Engineer: The target is a collagen-like protein from Flavobacteriaceae, possibly just one domain of it, and the binder is a nanobody.

Target sequence: MVALSISCSAEDGQDAMDGATEPQGPAGEDGQHGQDGNANVVASDWFQVQYDEMSGANPPTWGVMSFQNDDIPEVDLEEFVETGGALLVYAKLYEGSDETDYMILSTPTTYGNLTFISGFRNTANGVTLAIQIESADVASLENIPNLTFRYVLVPATTTQAFGLDSDKLPKTFNEAVTLYGLDR

Starting nanobody: QVQLVESGGGSVQAGGSLRLSCAASGKGVRILAAGWFRQAPGKEREGVAALYSSRGSTYYADSVKGRFTVSLDNAKNTVYLQMNSLKPEDTALYYCAAKTSPIGKYYGESSFRYWGQGTQVTVSA

Modelled complex:
Amino acid sequence: MVALSISCSAEDGQDAMDGATEPQGPAGEDGQHGQDGNANVVASDWFQVQYDEMSGANPPTWGVMSFQNDDIPEVDLEEFVETGGALLVYAKLYEGSDETDYMILSTPTTYGNLTFISGFRNTANGVTLAIQIESADVASLENIPNLTFRYVLVPATTTQAFGLDSDKLPKTFNEAVTLYGLDR
Amino acid sequence: QVQLVESGGGSVQAGGSLRLSCAASGKGVRILAAGWFRQAPGKEREGVAALYSSRGSTYYADSVKGRFTVSLDNAKNTVYLQMNSLKPEDTALYYCAAKTSPIGKYYGESSFRYWGQGTQVTVSA
Repeated sequence: MVALSISCSAEDGQDAMDGATEPQGPAGEDGQHGQDGNANVVASDWFQVQYDEMSGANPPTWGVMSFQNDDIPEVDLEEFVETGGALLVYAKLYEGSDETDYMILSTPTTYGNLTFISGFRNTANGVTLAIQIESADVASLENIPNLTFRYVLVPATTTQAFGLDSDKLPKTFNEAVTLYGLDR
Repeated sequence: QVQLVESGGGSVQAGGSLRLSCAASGKGVRILAAGWFRQAPGKEREGVAALYSSRGSTYYADSVKGRFTVSLDNAKNTVYLQMNSLKPEDTALYYCAAKTSPIGKYYGESSFRYWGQGTQVTVSA
């Protein structure tokens, strides 16, 4: 179940670590933090499933999407992990007439028949960000428009400023936009 | 950092064939998806063909289906466009594009981070 590549990244205690525990309500414009902490938070656009690695089973039962440092030039990923930055990954599914963002933590997260694992790997090409999906047939998930992901990289200095803990993590990307002042 | 260099363009009479190549170089290069786009003078750039994921899924514009074939040689990090039964309407500057991560959309021009400088294809009547 846990793929070798994801388990290596998941054991790095810095992948999704919360730094400080200074909780705050995500209430509109009432926050005292301006742009300073927010300028260092990096988020992707929404992206569809596009594996660079899949299990050899037929159909494949796990697949991995990887991001090398050249793919995220705004952040030195090795330094990010070493200093204790937080990785937040969100998935969005369309179900019927409803769209819902979901939070994926670096620990395994299960939704329906899908399991999501996110974290960092040490590879020959440096530190990479990885999102693994497990299911009876992960290939069927490639290129579908109603399954998309976003990552958010929050530097350790920003997590200390916002007092992140597990109770206060933004549960949707819209909440992360509000909390960290991200571009939509 | 990925650099893309196209080659294989040139002039050919209608009905002829050309094979475009796009060599990708850089440290740790891997290609998640690659595509060919073209721009005729005074026209918007348009997608021609693309190859996605390790399953080899392909896309072709309607105007080239059955005539053009996109392929990837992973050992050489080279993307090809085989163009058969060429028509004067295929005359354009052809660009290779590639992505190395899921960032961006699965389809369309905005989904590709790396671009070549283009190679001219001219098809005479």

What is the site like?

Analyst: It takes in the target's strands and loops from Trp46 to Gln68, helical residues Asp70, Asp71 and Glu142, and a loop bearing Glu29 and Asp30. Numbering is sequential along each chain, with no antibody scheme. All structures and binding outcomes here are computed, not measured. The starting nanobody has no reliably modelled position on the target.

Engineer: Does Tyr106Arg, in the binder's CDR3, help or hurt?

Analyst: It is predicted to help, and this candidate becomes the working design. A defined complex appears, with binder Arg106 against target Asn143. A flexible, positive side chain plausibly suits this acidic target, though that contact alone hardly explains the gain.

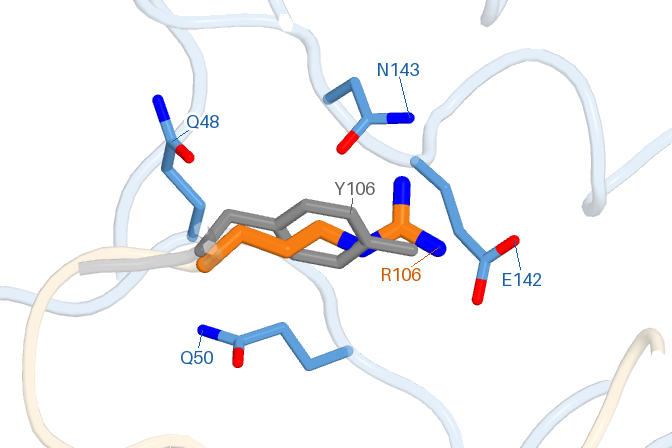
Tyr106Arg with the old binder laid onto the new pose, showing the old side chain in gray, the new in orange, and target Gln48, Gln50, Glu142 and Asn143 in blue. These views use one predicted model apiece and draw its polar contacts as dashes; the discussion ignores those that don't recur across predictions.

Engineer: Does Tyr52Asn in CDR2 make a tighter or a looser binder than the working design?

Analyst: Far looser, by prediction, so the tyrosine stays. It rests against target Gln50, whereas the asparagine candidate cannot be placed with confidence. A small amide probably cannot replace the ring's broad packing surface.

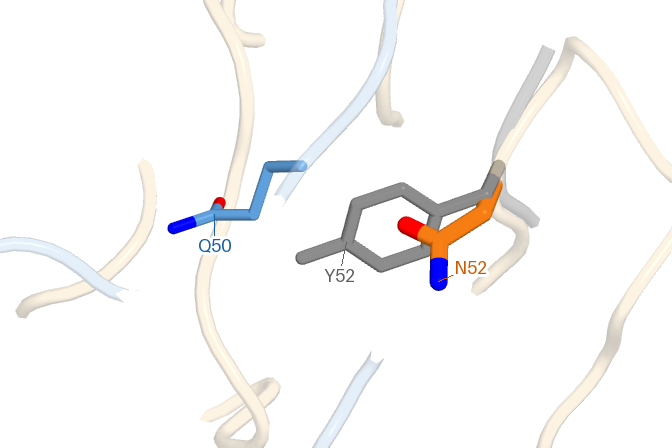
Tyr52Asn laid onto the earlier pose, with target Gln50.

Engineer: Is Ile103Arg in CDR3 a favourable swap?

Analyst: Yes, it is predicted to be favourable, and it is carried forward. The isoleucine lies against target Phe47 and Phe67; the arginine instead hydrogen-bonds to target Tyr151 and the Asp71 backbone. The binder also moves. Its Arg106 leaves target Asn143, and target Gln48 gains hydrogen bonds from the backbone of binder Gly104 and Arg106, plus packing from binder Lys105. The benefit may lie in this reseating of the loop.

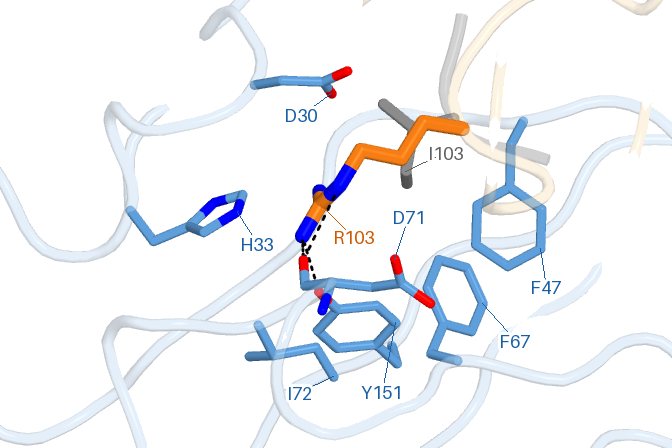
Ile103Arg, with target Asp30, Phe47, Phe67, Asp71 and Tyr151.

Engineer: Tell me whether Gly104Leu, next along the loop, leaves binding better or worse.

Analyst: Far worse in the prediction, so it is dropped. The glycine bonds backbone to backbone with target Gln48, and its backbone also reaches target Gln50. With leucine, no dependable complex forms in the model. So close an approach probably leaves little room for a side chain.

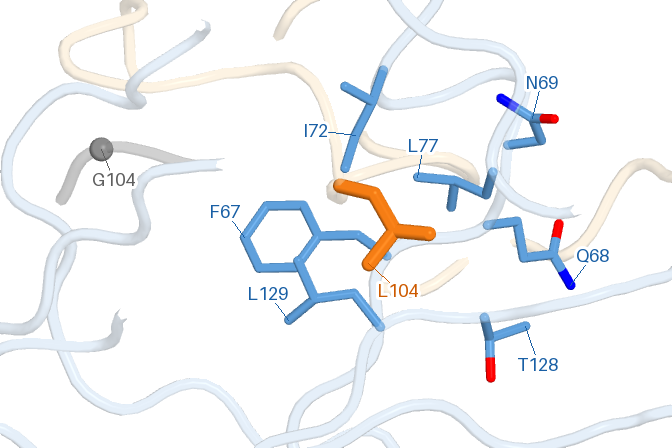
Gly104Leu laid onto the earlier pose, with target Phe67, Gln68, Asn69 and Ile72.

Engineer: Do Pro102Tyr and Gly108Lys, both in CDR3, help or hurt together?

Analyst: They hurt predicted binding badly, and neither is kept. The proline nestles among target Gln50, Met65, Ser66 and Phe67, with a backbone hydrogen bond to that glutamine, while the glycine only grazes target Ala16 and Met17. The candidate has no settled placement. Losing the well-packed proline is the likelier cause, but the pair does not separate the effects.

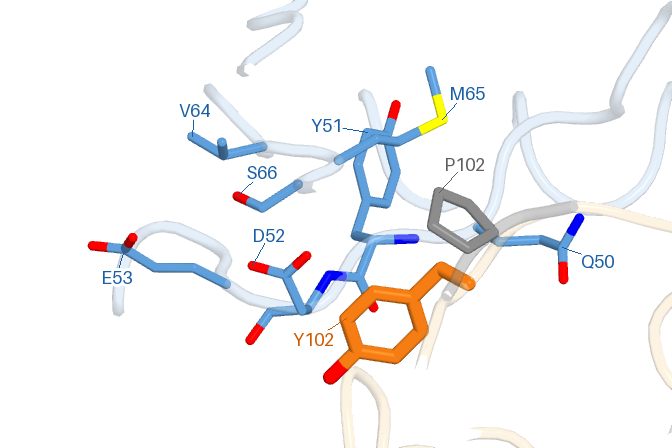
Pro102Tyr laid onto the earlier pose, with target Gln50, Tyr51, Asp52, Met65 and Ser66.

Engineer: Is the Arg106Trp candidate a tighter or a looser binder?

Analyst: It is expected to be much looser, so arginine remains. In the working design, binder Arg106 forms a salt bridge with target Glu142, leans on target Gln50 and bonds through its backbone to target Gln48. Tryptophan leaves the binder's position uncertain. Both aromatics tried here fare worse than arginine, which suggests that charge and flexible reach matter more than bulk.

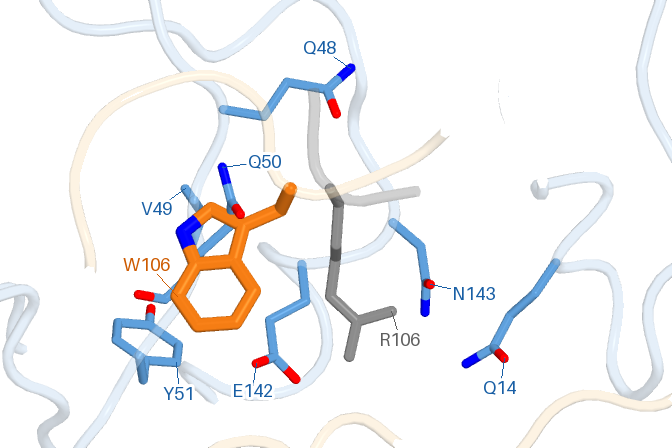
Arg106Trp laid onto the earlier pose, with target Gln48, Val49, Gln50 and Glu142.

Engineer: Would Tyr107Trp in CDR3 be favourable?

Analyst: Yes, strongly favourable as computed, and it enters the working design. Either ring lies against target Met17, but the complex adjusts. Binder Arg55 gains hydrogen bonds to the backbone of target Ser55 and Ala57, and binder Arg106 to the backbone of target Val49. The improvement may owe more to these distant contacts than to the larger ring's own packing.

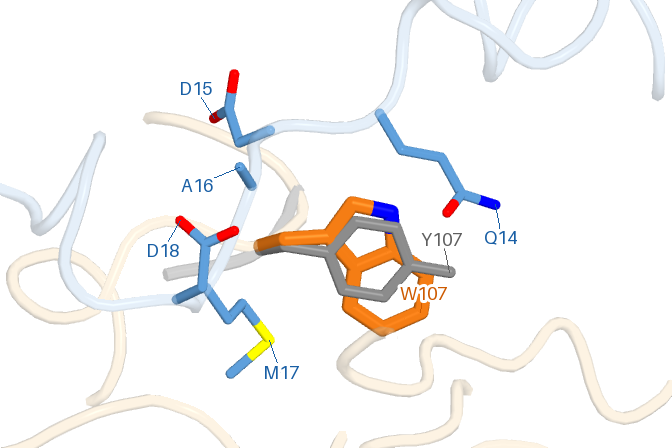
Tyr107Trp, with target Gln14 through Asp18, including Met17.

Engineer: Suppose Trp107Tyr restores the tyrosine, together with Gly108Glu beside it. Is binding better or worse?

Analyst: Better, the prediction says, and both swaps are adopted. The tryptophan's contact with target Met17 goes, the tyrosine finds no lasting partner, and binder position 108 has none before or after. As the pose changes, binder Phe37 and Tyr59 also leave that methionine, binder Pro102 loses its hydrogen bond to target Gln50, and binder Arg106 settles against target Gln48.

This candidate differs from the working design before Tyr107Trp only by Glu108, so the glutamate accounts for the gain over that design. The contacts do not explain why.

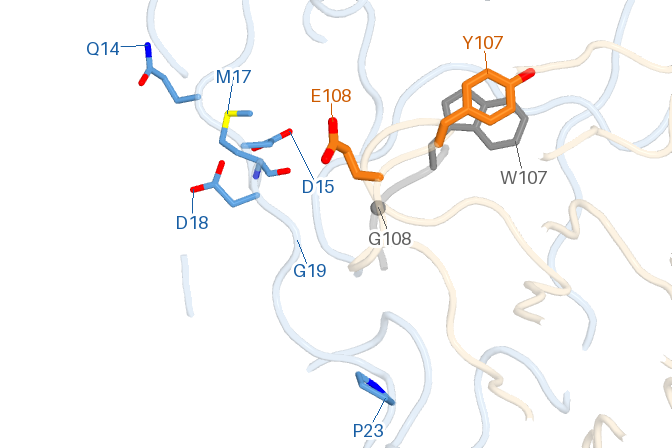
Trp107Tyr and Gly108Glu, with target Gln14, Asp15, Met17 and Asp18.

Engineer: Does pairing Ser101Tyr with Arg103Tyr in CDR3 help or hurt?

Analyst: It hurts greatly in the model, and the working design stands. The serine sits against target Phe67 and Asp71. The arginine by now makes a salt bridge with target Asp30 and a backbone hydrogen bond to target Gln50. In the altered pose, binder Tyr101 packs and hydrogen-bonds with target Glu53, binder Tyr103 has no stable contact, and binder Thr100 loses its bond to target Asp71. The added rings may displace the loop, though neither can be blamed alone.

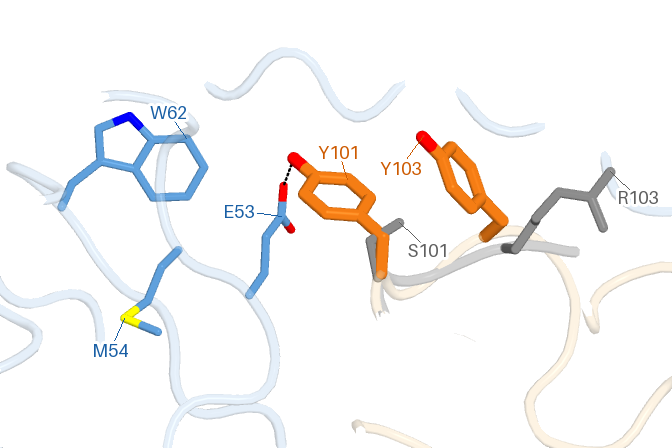
Ser101Tyr and Arg103Tyr with the old binder laid onto the new pose, beside target Glu53, Met54 and Trp62.

Engineer: In CDR1, does Leu32Lys give a tighter or a looser binder?

Analyst: A far looser one is predicted, so leucine stays. It packs against target Gln50 and Asp52, and the lysine candidate yields no convincing complex. Lysine might look attractive near an aspartate, but this spot seems to need nonpolar packing, perhaps because partly burying a charge is costly.

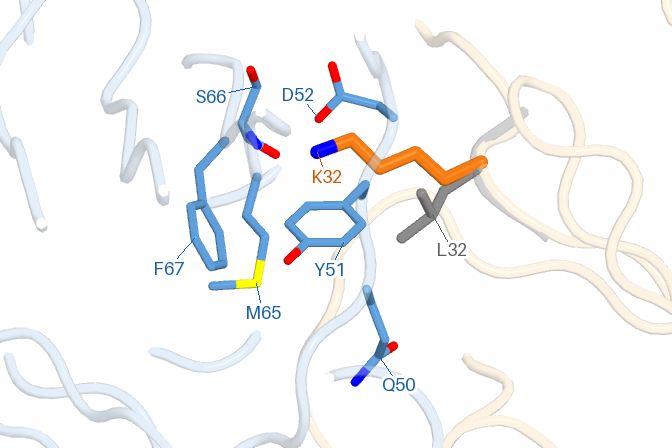
Leu32Lys laid onto the earlier pose, with target Gln50, Asp52, Met65 and Phe67.

Engineer: Is Leu32Ser favourable when combined with Lys105Val in CDR3?

Analyst: No, the pair is computed to be highly unfavourable and is set aside. The leucine's packing on target Gln50 and Asp52, and the lysine's on target Gln48, give way to an unresolved binding position. Both replacements are shorter and may fail to reach their partners, but their shares of the loss are unknown.

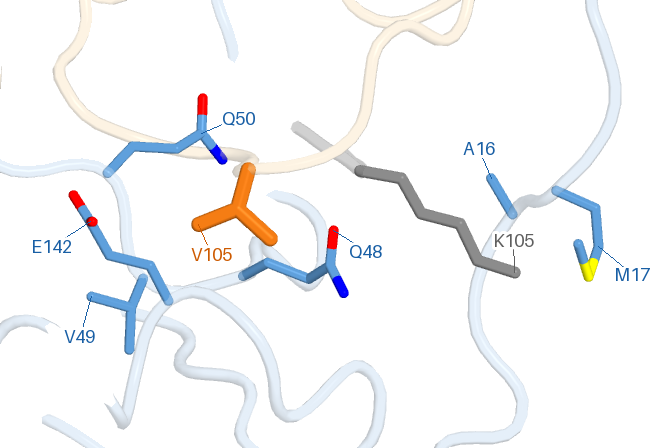
Lys105Val laid onto the earlier pose, with target Met17, Gln48, Val49 and Gln50.

Engineer: Tell me whether Arg103Gly leaves binding better or worse.

Analyst: Neither; predicted binding is about equal, and the working design keeps arginine. The pose moves and the salt bridge to target Asp30 disappears, but glycine preserves the backbone hydrogen bond to target Gln50. The salt bridge therefore looks dispensable, and the earlier Ile103Arg gain may have come partly from removing isoleucine.

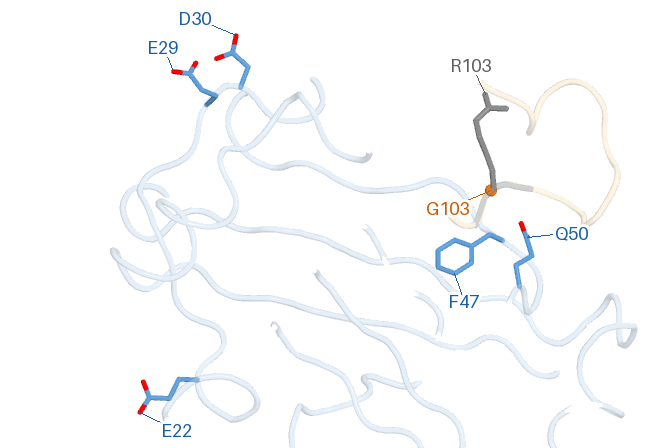
Arg103Gly, with target Glu29, Asp30, Phe47 and Gln50.

Engineer: Do Leu32Met and Arg103Tyr together help or hurt?

Analyst: They are predicted to hurt severely, so neither is retained. Methionine touches target Gln50 and Asp52 as leucine does. Tyrosine trades the arginine's bonds to target Asp30 and Gln50 for packing on target Phe67, Asp71 and Tyr151, with hydrogen bonds to the Asp71 backbone and Tyr151. In the shifted complex, binder Pro102 and Arg106 gain contacts with target Gln50, and binder Arg113 bonds to the backbone of target Asp70.

However, binder Gly104 and Arg106 both lose their hold on target Gln48. That loss may outweigh all the new contacts, although the pair does not show which swap causes it.

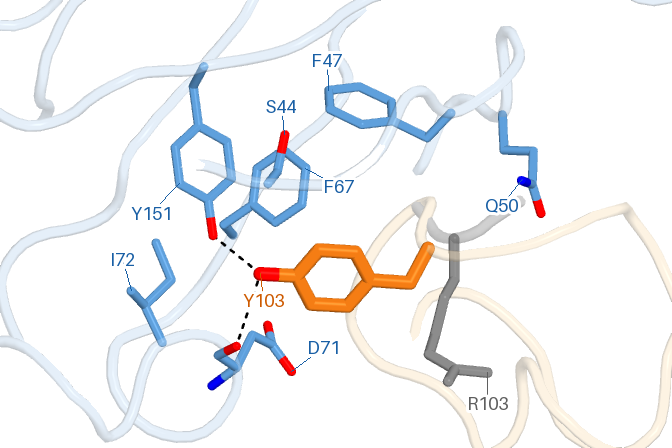
Arg103Tyr, with target Phe47, Gln50, Phe67, Asp71 and Tyr151.

Engineer: With Pro102Leu alone, is the binder tighter or looser?

Analyst: Much looser as modelled, and proline is retained. Its ring fits among target Phe47, Gln50, Met65 and Phe67, while the leucine candidate finds no clear seat. Being hydrophobic is apparently not enough. Proline's compact shape or its restraint on the backbone probably matters, which also fits the earlier pair containing Pro102Tyr.

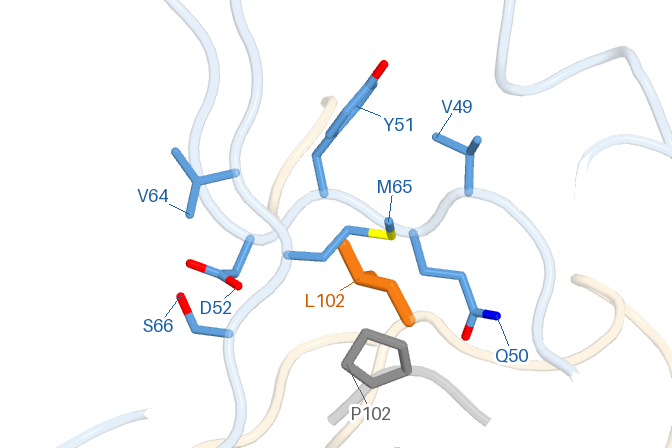
Pro102Leu laid onto the earlier pose, with target Val49, Gln50, Met65 and Ser66.

Engineer: Is Gly28Thr in CDR1 a favourable change?

Analyst: No, it is predicted to be unfavourable, so glycine stays. The glycine only brushes target Gln68 and Asn125, and threonine just skims the latter. The binder repositions, and its Arg103 gains a hydrogen bond to the backbone of target Asp71. These contacts do not account for the decline; the loop may need glycine's flexibility.

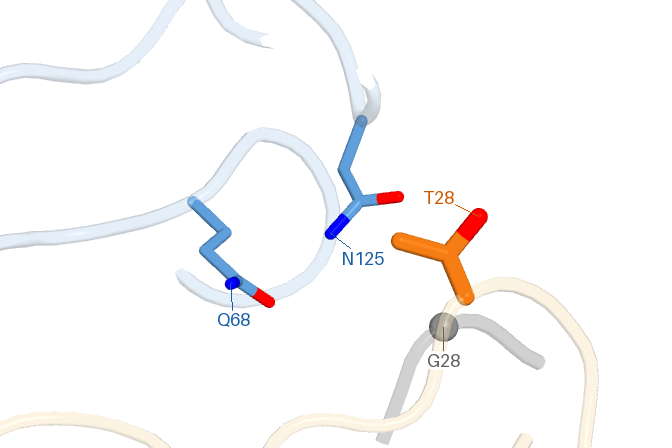
Gly28Thr, with target Gln68 and Asn125.

Engineer: Does Ser101Arg in CDR3 leave binding better or worse?

Analyst: Neither; computed binding is much the same, and the serine remains. Arginine keeps the serine's packing on target Phe67 and Asp71. In an adjusted pose, it also forms a salt bridge with target Asp45, touches target Asp30 and bonds to its backbone. The cost of ordering a long, charged side chain and stripping away its water may cancel those additions.

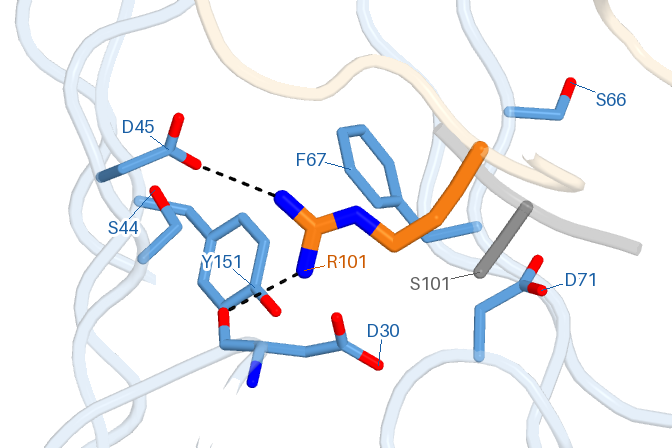
Ser101Arg, with target Asp30, Asp45, Phe67 and Asp71.

Engineer: Which design comes out best overall?

Analyst: The one carrying Ile103Arg, Tyr106Arg and Gly108Glu, with binder position 107 back at tyrosine. It is predicted to bind far better than the start, with a confidently modelled interface.

Final sequence: QVQLVESGGGSVQAGGSLRLSCAASGKGVRILAAGWFRQAPGKEREGVAALYSSRGSTYYADSVKGRFTVSLDNAKNTVYLQMNSLKPEDTALYYCAAKTSPRGKRYEESSFRYWGQGTQVTVSA

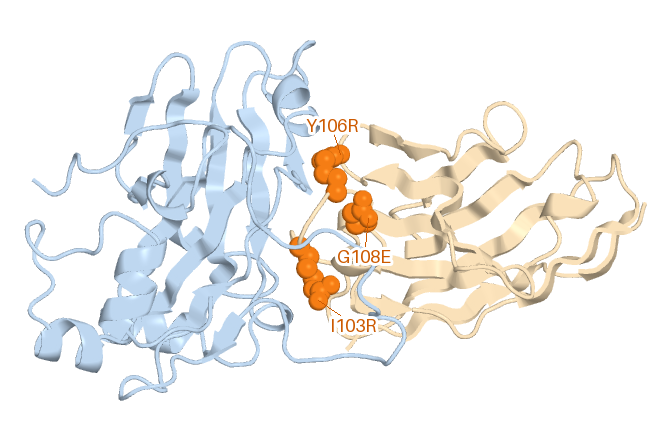
The whole final complex, with the target in pale blue, the binder in pale orange and the side chains that differ from the start as orange spheres.

Engineer: What does this target want from a binder?

Analyst: The predictions favour a CDR3 whose backbone lies closely along target Gln48 to Gln50. On the binder, that means compact proline at 102, glycine at 104 and arginine at 106, which reaches target Glu142. They also favour nonpolar leucine at binder position 32 and aromatic tyrosine at 52, both against target Gln50. Glutamate at binder position 108 is preferred to glycine despite having no steady contact.

Around that centre, binder Arg30 pairs with target Asp52, binder Arg113 with target Glu29 and Asp30, and binder Arg55, Lys99 and Thr100 add hydrogen bonds, though no swap tests these. Binder position 101 accepts serine or arginine, and 103 arginine or glycine, so an extra salt bridge need not improve predicted affinity.

The predictions disfavour enlarging binder Gly28, Pro102 or Gly104, putting lysine at 32, shrinking Tyr52 to asparagine, or placing an aromatic at 106. Tyrosine at binder position 103 is suspect, though it appears only in pairs. New contacts seem a poor trade when they cost the backbone hydrogen bonds to target Gln48.